The binder, a nanobody, covered a patch of β-strands and adjoining loops on a bacterial translation elongation factor EFTu-like domain-containing protein. This surface mixed hydrophobic side chains with polar and charged ones. All structures and outcomes here were predictions about the interface, and none was tested by experiment.

Target sequence: MAERPVGTVTHYFGKPQVGIVALSGRVATGDTLRFLGHGADFRQTVKSMQLDHVGIDTASTGTEVGIRVNKRVREGTTVYRVTAGSQGWFGKLKALFLSE

Starting nanobody: EVQLLESGGGEVQPGGSLRLSCAASGFTFSRSSMSWYRQAPGKQREWVSTILKSGEAVYAESVKGRFTISRDNAKNTLYLQMSSLRAEDTAVYYCAKMIIRDDDDSDVPDWSHYWGQGTLVTVKP

Computed backbone of the complex, before any changes:
């Protein structure tokens, strides 16, 4: 599984379960994200994003976007974009390397 | 009532440094993450950096290694130390605090920022 960092959670609104993510990479609706750190480790598909009260389909670096999350995240949680296409070989190589 | 007042902007040569300040009032400063944004002429406002309640800092890639965000909770003041300035850093810089609108129970999040007036930073070509 290939995981590229795309952002960091800068705020979490618990009642609506929305994480505000400062982006360091491109994200689009339909992408699979992994939220990792500060007690979180889970993956989910981006179903919707918001910027300035407006629903958006894509966002890139230099923005903070609101993303509805299935589980709690905290400030500092790292966000990765997950791509299935490179997971097979690359993930197998990583596992073999770490197992020595 | 939330008030954010930026200062410290000015003209500098490329490679120069500036320190921006933001005086905050009307909320519990130490319990809020705080951000800097900037807007160049003809462009959308873009995120620059956020300092978390913990003091942990997060930066946009375009400024990482050159800008340092910090806070003084005793003085209710947010700072941005800018160094190695480039022409593309020319912008109005805004201090920002996140809020969530309390009238929304829809499936779509309704969040926003309080903004200051901004302070202009001009890096000469």
């Amino acid at each position: 599984m290939a995981e590229r960092p795309v952002g960091t959670v800068t705020h979490y609104f618990g009642k609506p379960q929305v994480g505000i993510v400062a982006l360091s990479g491109r994200v689009a609706t339909g992408d699979t994200l992994r939220f990792l750190g500060h007690g979180a480790d889970f993956r989910q598909t981006v179903k919707s994003m918001q910027l300035d009260h407006v629903g958006i389909d894509t966002a890139s670096t230099g923005t903070e976007v609101g993303i509805r999350v299935n589980k709690r995240v905290r400030e500092g949680t790292t966000v990765y974009r997950v791509t299935a296409g490179s997971q097979g070989w690359f993930g197998k190589l990583k596992a073999l390397f770490l197992s020595e | 009532e939330v008030q954010l007042l930026e200062s410290g902007g000015g003209e500098v040569q490329p490679g120069g440094s500036l320190r921006l300040s933001c005086a905050a009032s009307g909320f519990t400063f130490s319990r809020s993450s705080m951000s800097w944004y900037r807007q160049a002429p003809g462009k959308q406002r873009e995120w620059v950096s956020t300092i978390l309640k913990s003091g942990e800092a997060v930066y946009a890639e375009s400024v990482k290694g050159r800008f340092t965000i910090s806070r003084d909770n005793a003085k209710n003041t947010l700072y941005l130390q800018m160094s190695s300035l480039r022409a593309e850093d020319t912008a109005v810089y805004y201090c920002a605090k996140m809020i969530i609108r309390d009238d929304d129970d829809s499936d779509v999040p309704d969040w926003s920022h309080y903004w200051g007036q901004g302070t202009l930073v001009t890096v000469k070509p």

Numbering runs sequentially along each chain, not by an antibody scheme, and residues belong to the binder unless marked as the target's. Each design was made from the best one so far, the parent, and compared with it.

The first design combined E56R, I100E and P109N, and predicted affinity decreased sharply. In the parent's CDR3, I100 lay against target F13 and P109 against target V18, while E56 only grazed the surface. The variant could not be placed reliably. Making two hydrophobic contacts polar was a plausible cause, though no replacement was isolated.

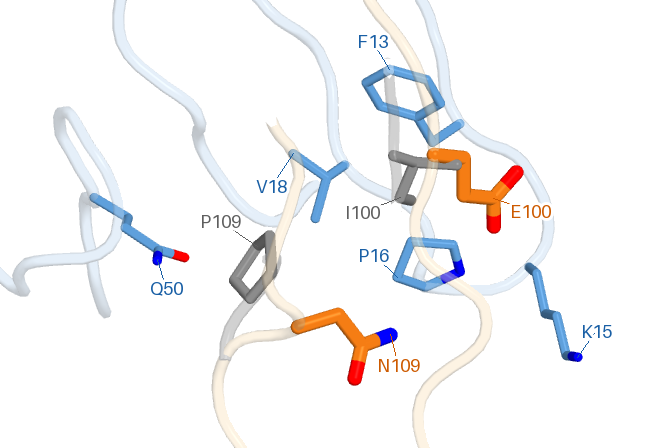
P109N and I100E near target F13, P16 and V18, with old side chains gray, new ones orange and target residues blue. Here and below, any dashes link polar atoms that lie close in one sampled model; only those that persist from model to model count as bonds in the text.

L52F with I99P was computed to be highly unfavorable. L52 in CDR2 had rested on target T10 and E75, and I99 had brushed target F13. No dependable complex emerged to show which replacement was responsible.

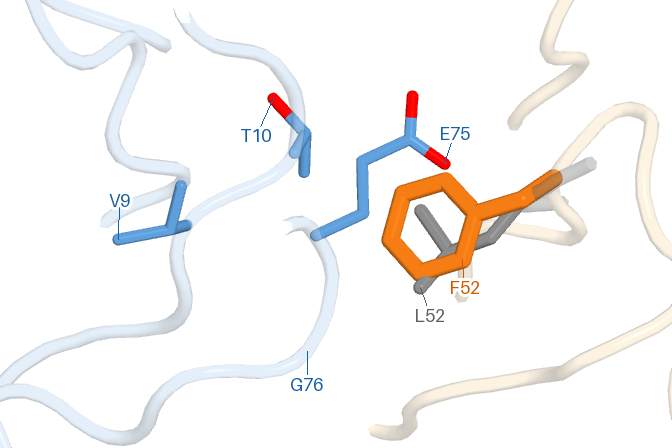
L52F beside target T10, E75 and G76.

With M98R, the modelled interaction got stronger. The methionine, in CDR3, had touched target H11 and I20. Arginine stayed against that histidine, hydrogen-bonded to target T10 and formed a salt bridge with target E64. Its long, positive side chain apparently satisfied polar partners that methionine could not, and this design became the parent.

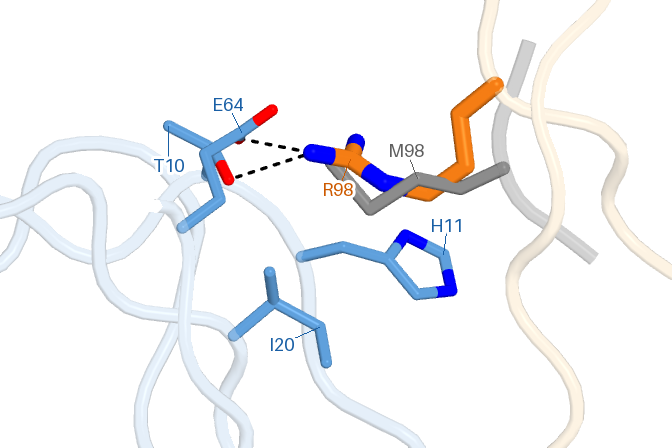
M98R among target T10, H11, I20 and E64.

Together, S33G, S35Q and T50D were expected to hurt. Glycine gave up the hydrogen bond from S33 to target E75, and Q35 found no lasting partner. T50 had leaned on target T10, whereas D50 put a negative charge near target E64, so repulsion may have contributed. The parent was retained.

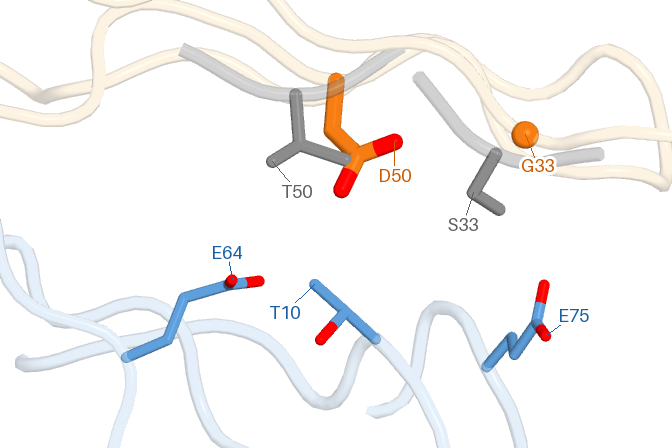
T50D and S33G with target T10, E64 and E75.

Predicted affinity decreased steeply with S33K, K53Y and V108G. The parent had engaged target E75 through a hydrogen bond from S33 and a salt bridge from K53, while V108 scarcely reached target Q50. Tyrosine could not supply that bridge, but without a trustworthy model of the variant the cause remained uncertain.

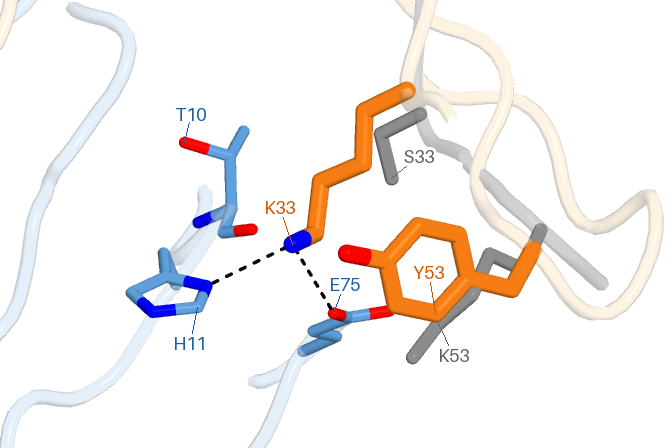
S33K and K53Y near target T10, H11 and E75.

The pair S33T and P109A was computed to be favorable and was carried forward. Threonine preserved the hydrogen bond to target E75, and alanine still met target F13 and V18, though no longer target P16. Elsewhere, K53 and R98 gained hydrogen bonds. Neither replacement could be credited alone.

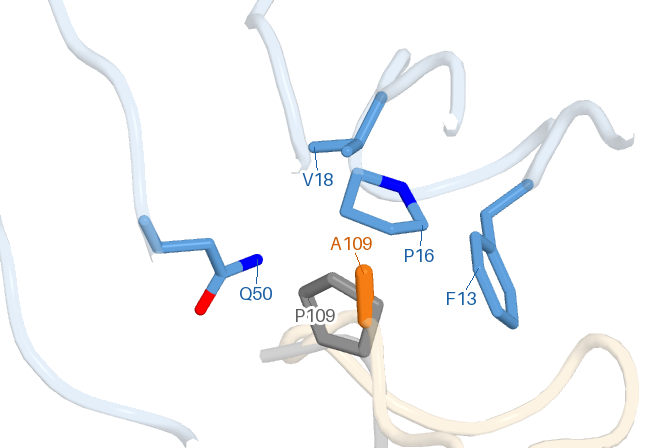
P109A facing target F13, P16 and V18.

L52F on its own increased predicted affinity and joined the parent. Phenylalanine kept leucine's contacts with target T10 and E75 and also reached target G76, suggesting that the broader ring covered this spot better. Framework contacts shifted too, with Y37 settling on target G62 and T63. In hindsight, I99P was the likelier culprit in the earlier pairing, perhaps because proline constrains the backbone, although the parents differed.

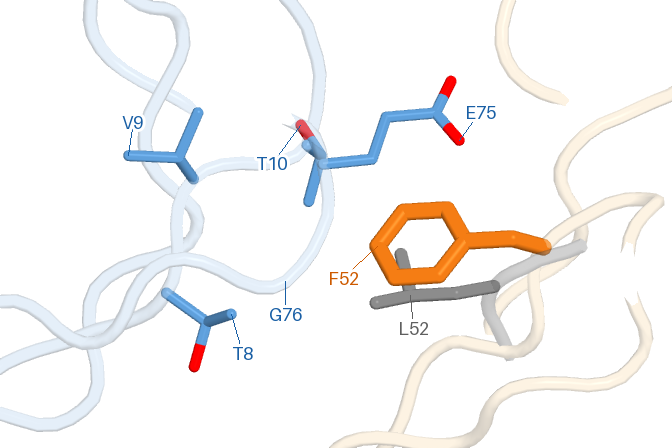
L52F with target T8, V9, T10, E75 and G76.

D105S left predicted affinity essentially unchanged and was not kept. Aspartate and serine both merely skimmed target K15, so little seemed to depend on either.

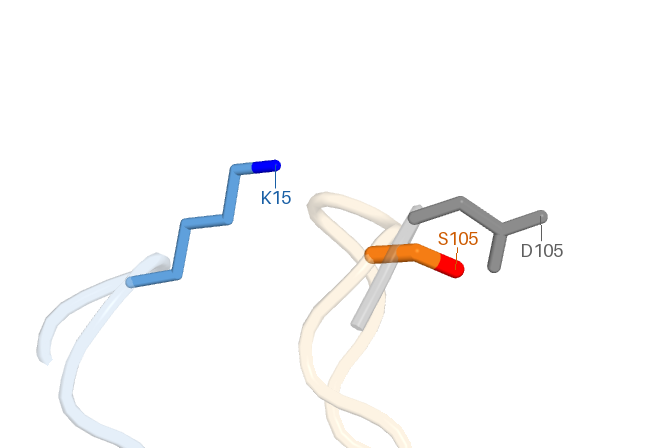
D105S next to target K15.

After I100N, the modelled interaction got much weaker. Isoleucine had fitted against target H11 and F13, but asparagine touched only the latter. A polar amide was probably a poor substitute for hydrocarbon beside these rings.

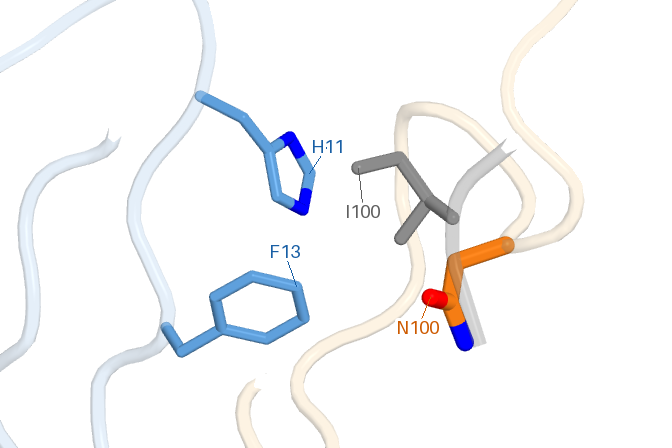
I100N beside target H11 and F13.

A design carrying E56S, V108Q and W111Y was expected to hurt binding badly. In the parent, E56 hydrogen-bonded to target H38, V108 touched target H53, and W111 spread across target I20, Q50, E64, V65 and G66. Shrinking that large ring was a reasonable suspect, but the variant gave no credible binding arrangement to inspect.

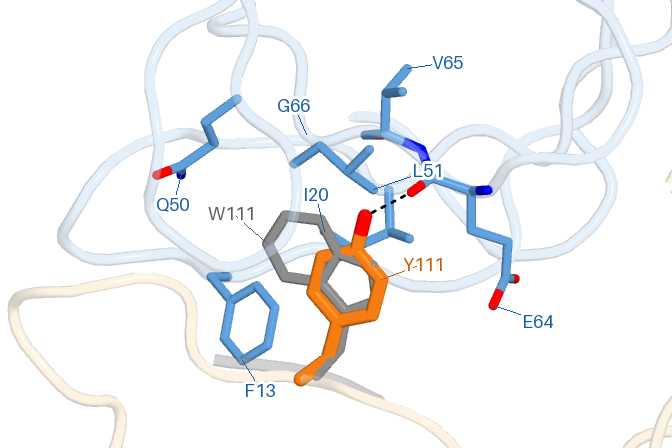
W111Y among target I20, Q50, E64, V65 and G66.

Predicted affinity increased with I99V, D105Y and A109P, and all three passed into the parent. The returning proline regained target P16, and Y105 made a backbone hydrogen bond to target K15, which D105 had hardly reached. Position 99 had no steady partner before or after. Since designs had improved both on removing and on restoring P109, the proline's own contribution was unclear.

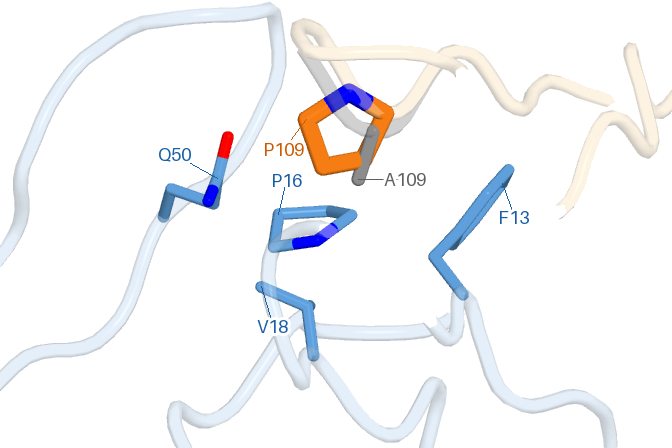
A109P near target F13, P16 and V18.

P109Y was computed to be roughly neutral, so proline stayed. Tyrosine covered the same target residues, F13, P16 and V18, and added a hydrogen bond to target Q50 and a backbone one to target H53. The contacts did not explain why these additions brought no benefit.

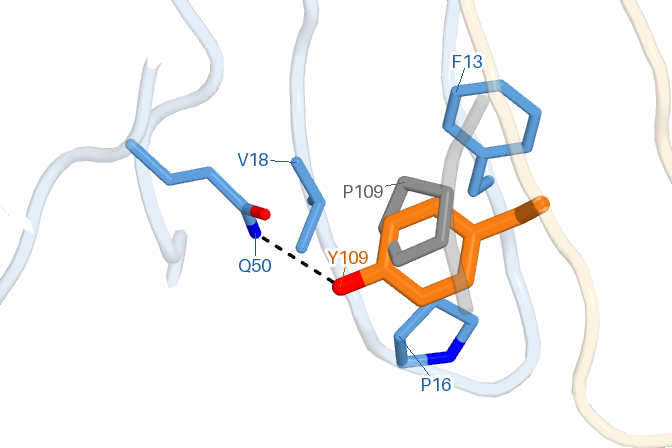
P109Y with target F13, P16, V18 and Q50.

Combining T50K, R98Y and D102F made the modelled interaction far weaker. T50 had been only marginally involved, but R98 had linked target T10 and E64, and D102 had hydrogen-bonded to target H11. The variant's placement was unreliable, so the loss of this polar network was only a likely explanation.

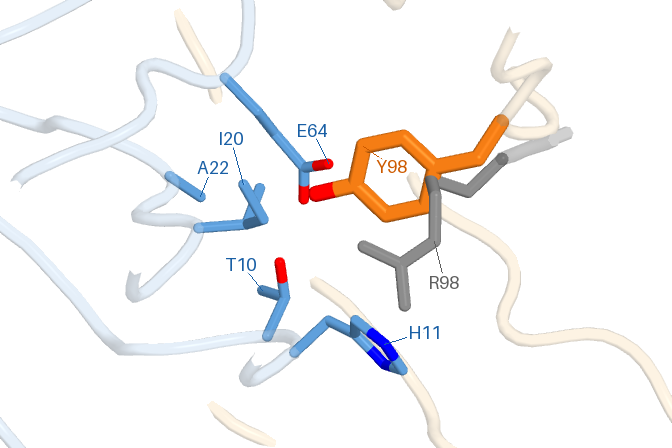
R98Y, with the variant laid onto the parent's pose, near target T10, H11 and E64.

D104P with H113Y was computed to be strongly unfavorable. Position 104 remained at the fringe of target K15, while Y113 kept histidine's contact with target E64 and added a hydrogen bond. These local contacts did not account for the result. Proline may have strained CDR3, and Y37, Q44 and R45 lost contacts with target S60 or G62.

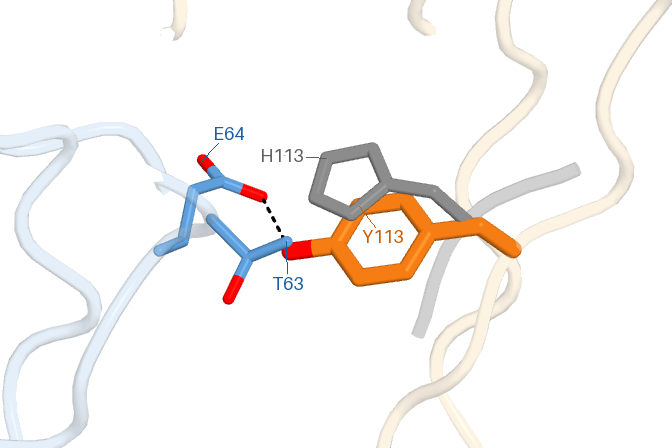
H113Y beside target T63 and E64.

For F52Y with R98N, predicted affinity decreased greatly. Tyrosine hydrogen-bonded to the backbone of target T10 and stayed on target E75, but lost phenylalanine's packing against target T10 and G76. The short, neutral asparagine kept none of arginine's bonds to target T10 and E64. That loss probably mattered, although the two effects were not separated.

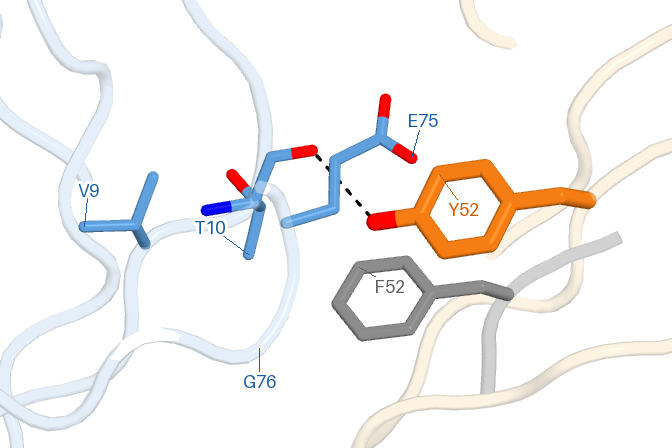
F52Y near target T10, E75 and G76.

D104L was expected neither to help nor to hurt, and the parent stood. Aspartate had only brushed target K15, and leucine made no persistent contact, consistent with a position outside the main interface.

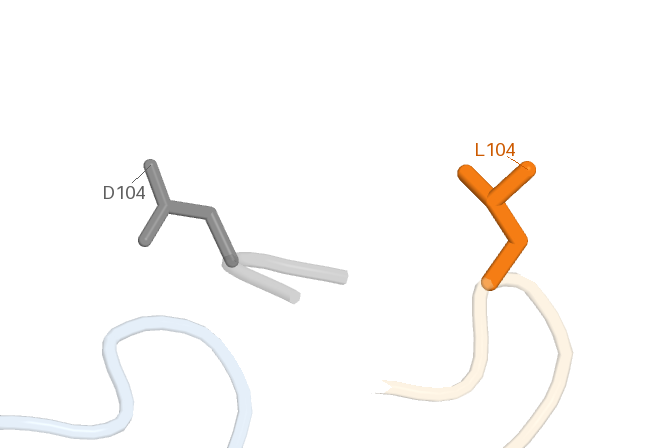
D104L, with the parent laid onto the new pose and no target residue close enough to draw.

W111L greatly weakened the modelled interaction. Of tryptophan's wide footprint, leucine retained only target I20, and the hydrogen bond to the backbone of target E64 disappeared. Hydrophobicity alone therefore seemed insufficient where the indole ring had offered both breadth and a hydrogen-bond donor.

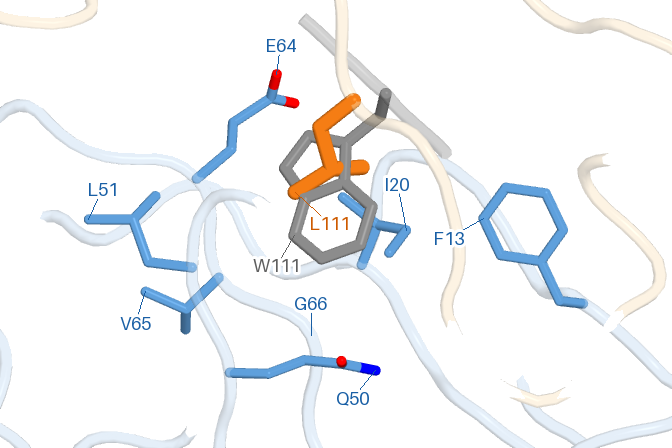
W111L among target I20, Q50, E64, V65 and G66.

The best design overall was the one formed by adding I99V, D105Y and A109P. It differed from the start by S33T, L52F, M98R, I99V and D105Y, with position 109 back at proline. Its predicted binding ranked far above that of the start, and its interface was modelled with confidence.

Final nanobody: EVQLLESGGGEVQPGGSLRLSCAASGFTFSRSTMSWYRQAPGKQREWVSTIFKSGEAVYAESVKGRFTISRDNAKNTLYLQMSSLRAEDTAVYYCAKRVIRDDDYSDVPDWSHYWGQGTLVTVKP

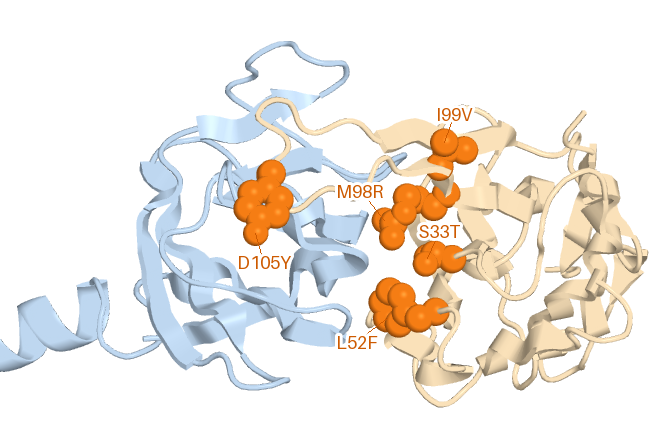
The final complex, with the target pale blue, the binder pale orange and side chains that differ from the start as orange spheres.

Against this target, the predictions favored a CDR3 with a long, positive side chain at 98 to reach target T10 and E64, a hydrophobic one at 100 against target H11 and F13, and tryptophan at 111 across target I20 and the stretch from E64 to G66. In CDR2, they preferred phenylalanine to leucine at 52. Single replacements supported each of these choices. Framework residues Y37 and Q44 to W47 extended the interface along the target loop from S60 to T63, but were never varied. There was more latitude at 109, where proline, alanine and tyrosine all met target F13 and V18, and at the peripheral positions 104 and 105.

The predictions most clearly disfavored a polar residue at 100 and a smaller one at 111. On the weaker evidence of combined replacements, they also argued against removing the positive charge at 53 or 98, placing an acid near target E64, and introducing proline at 99 or 104.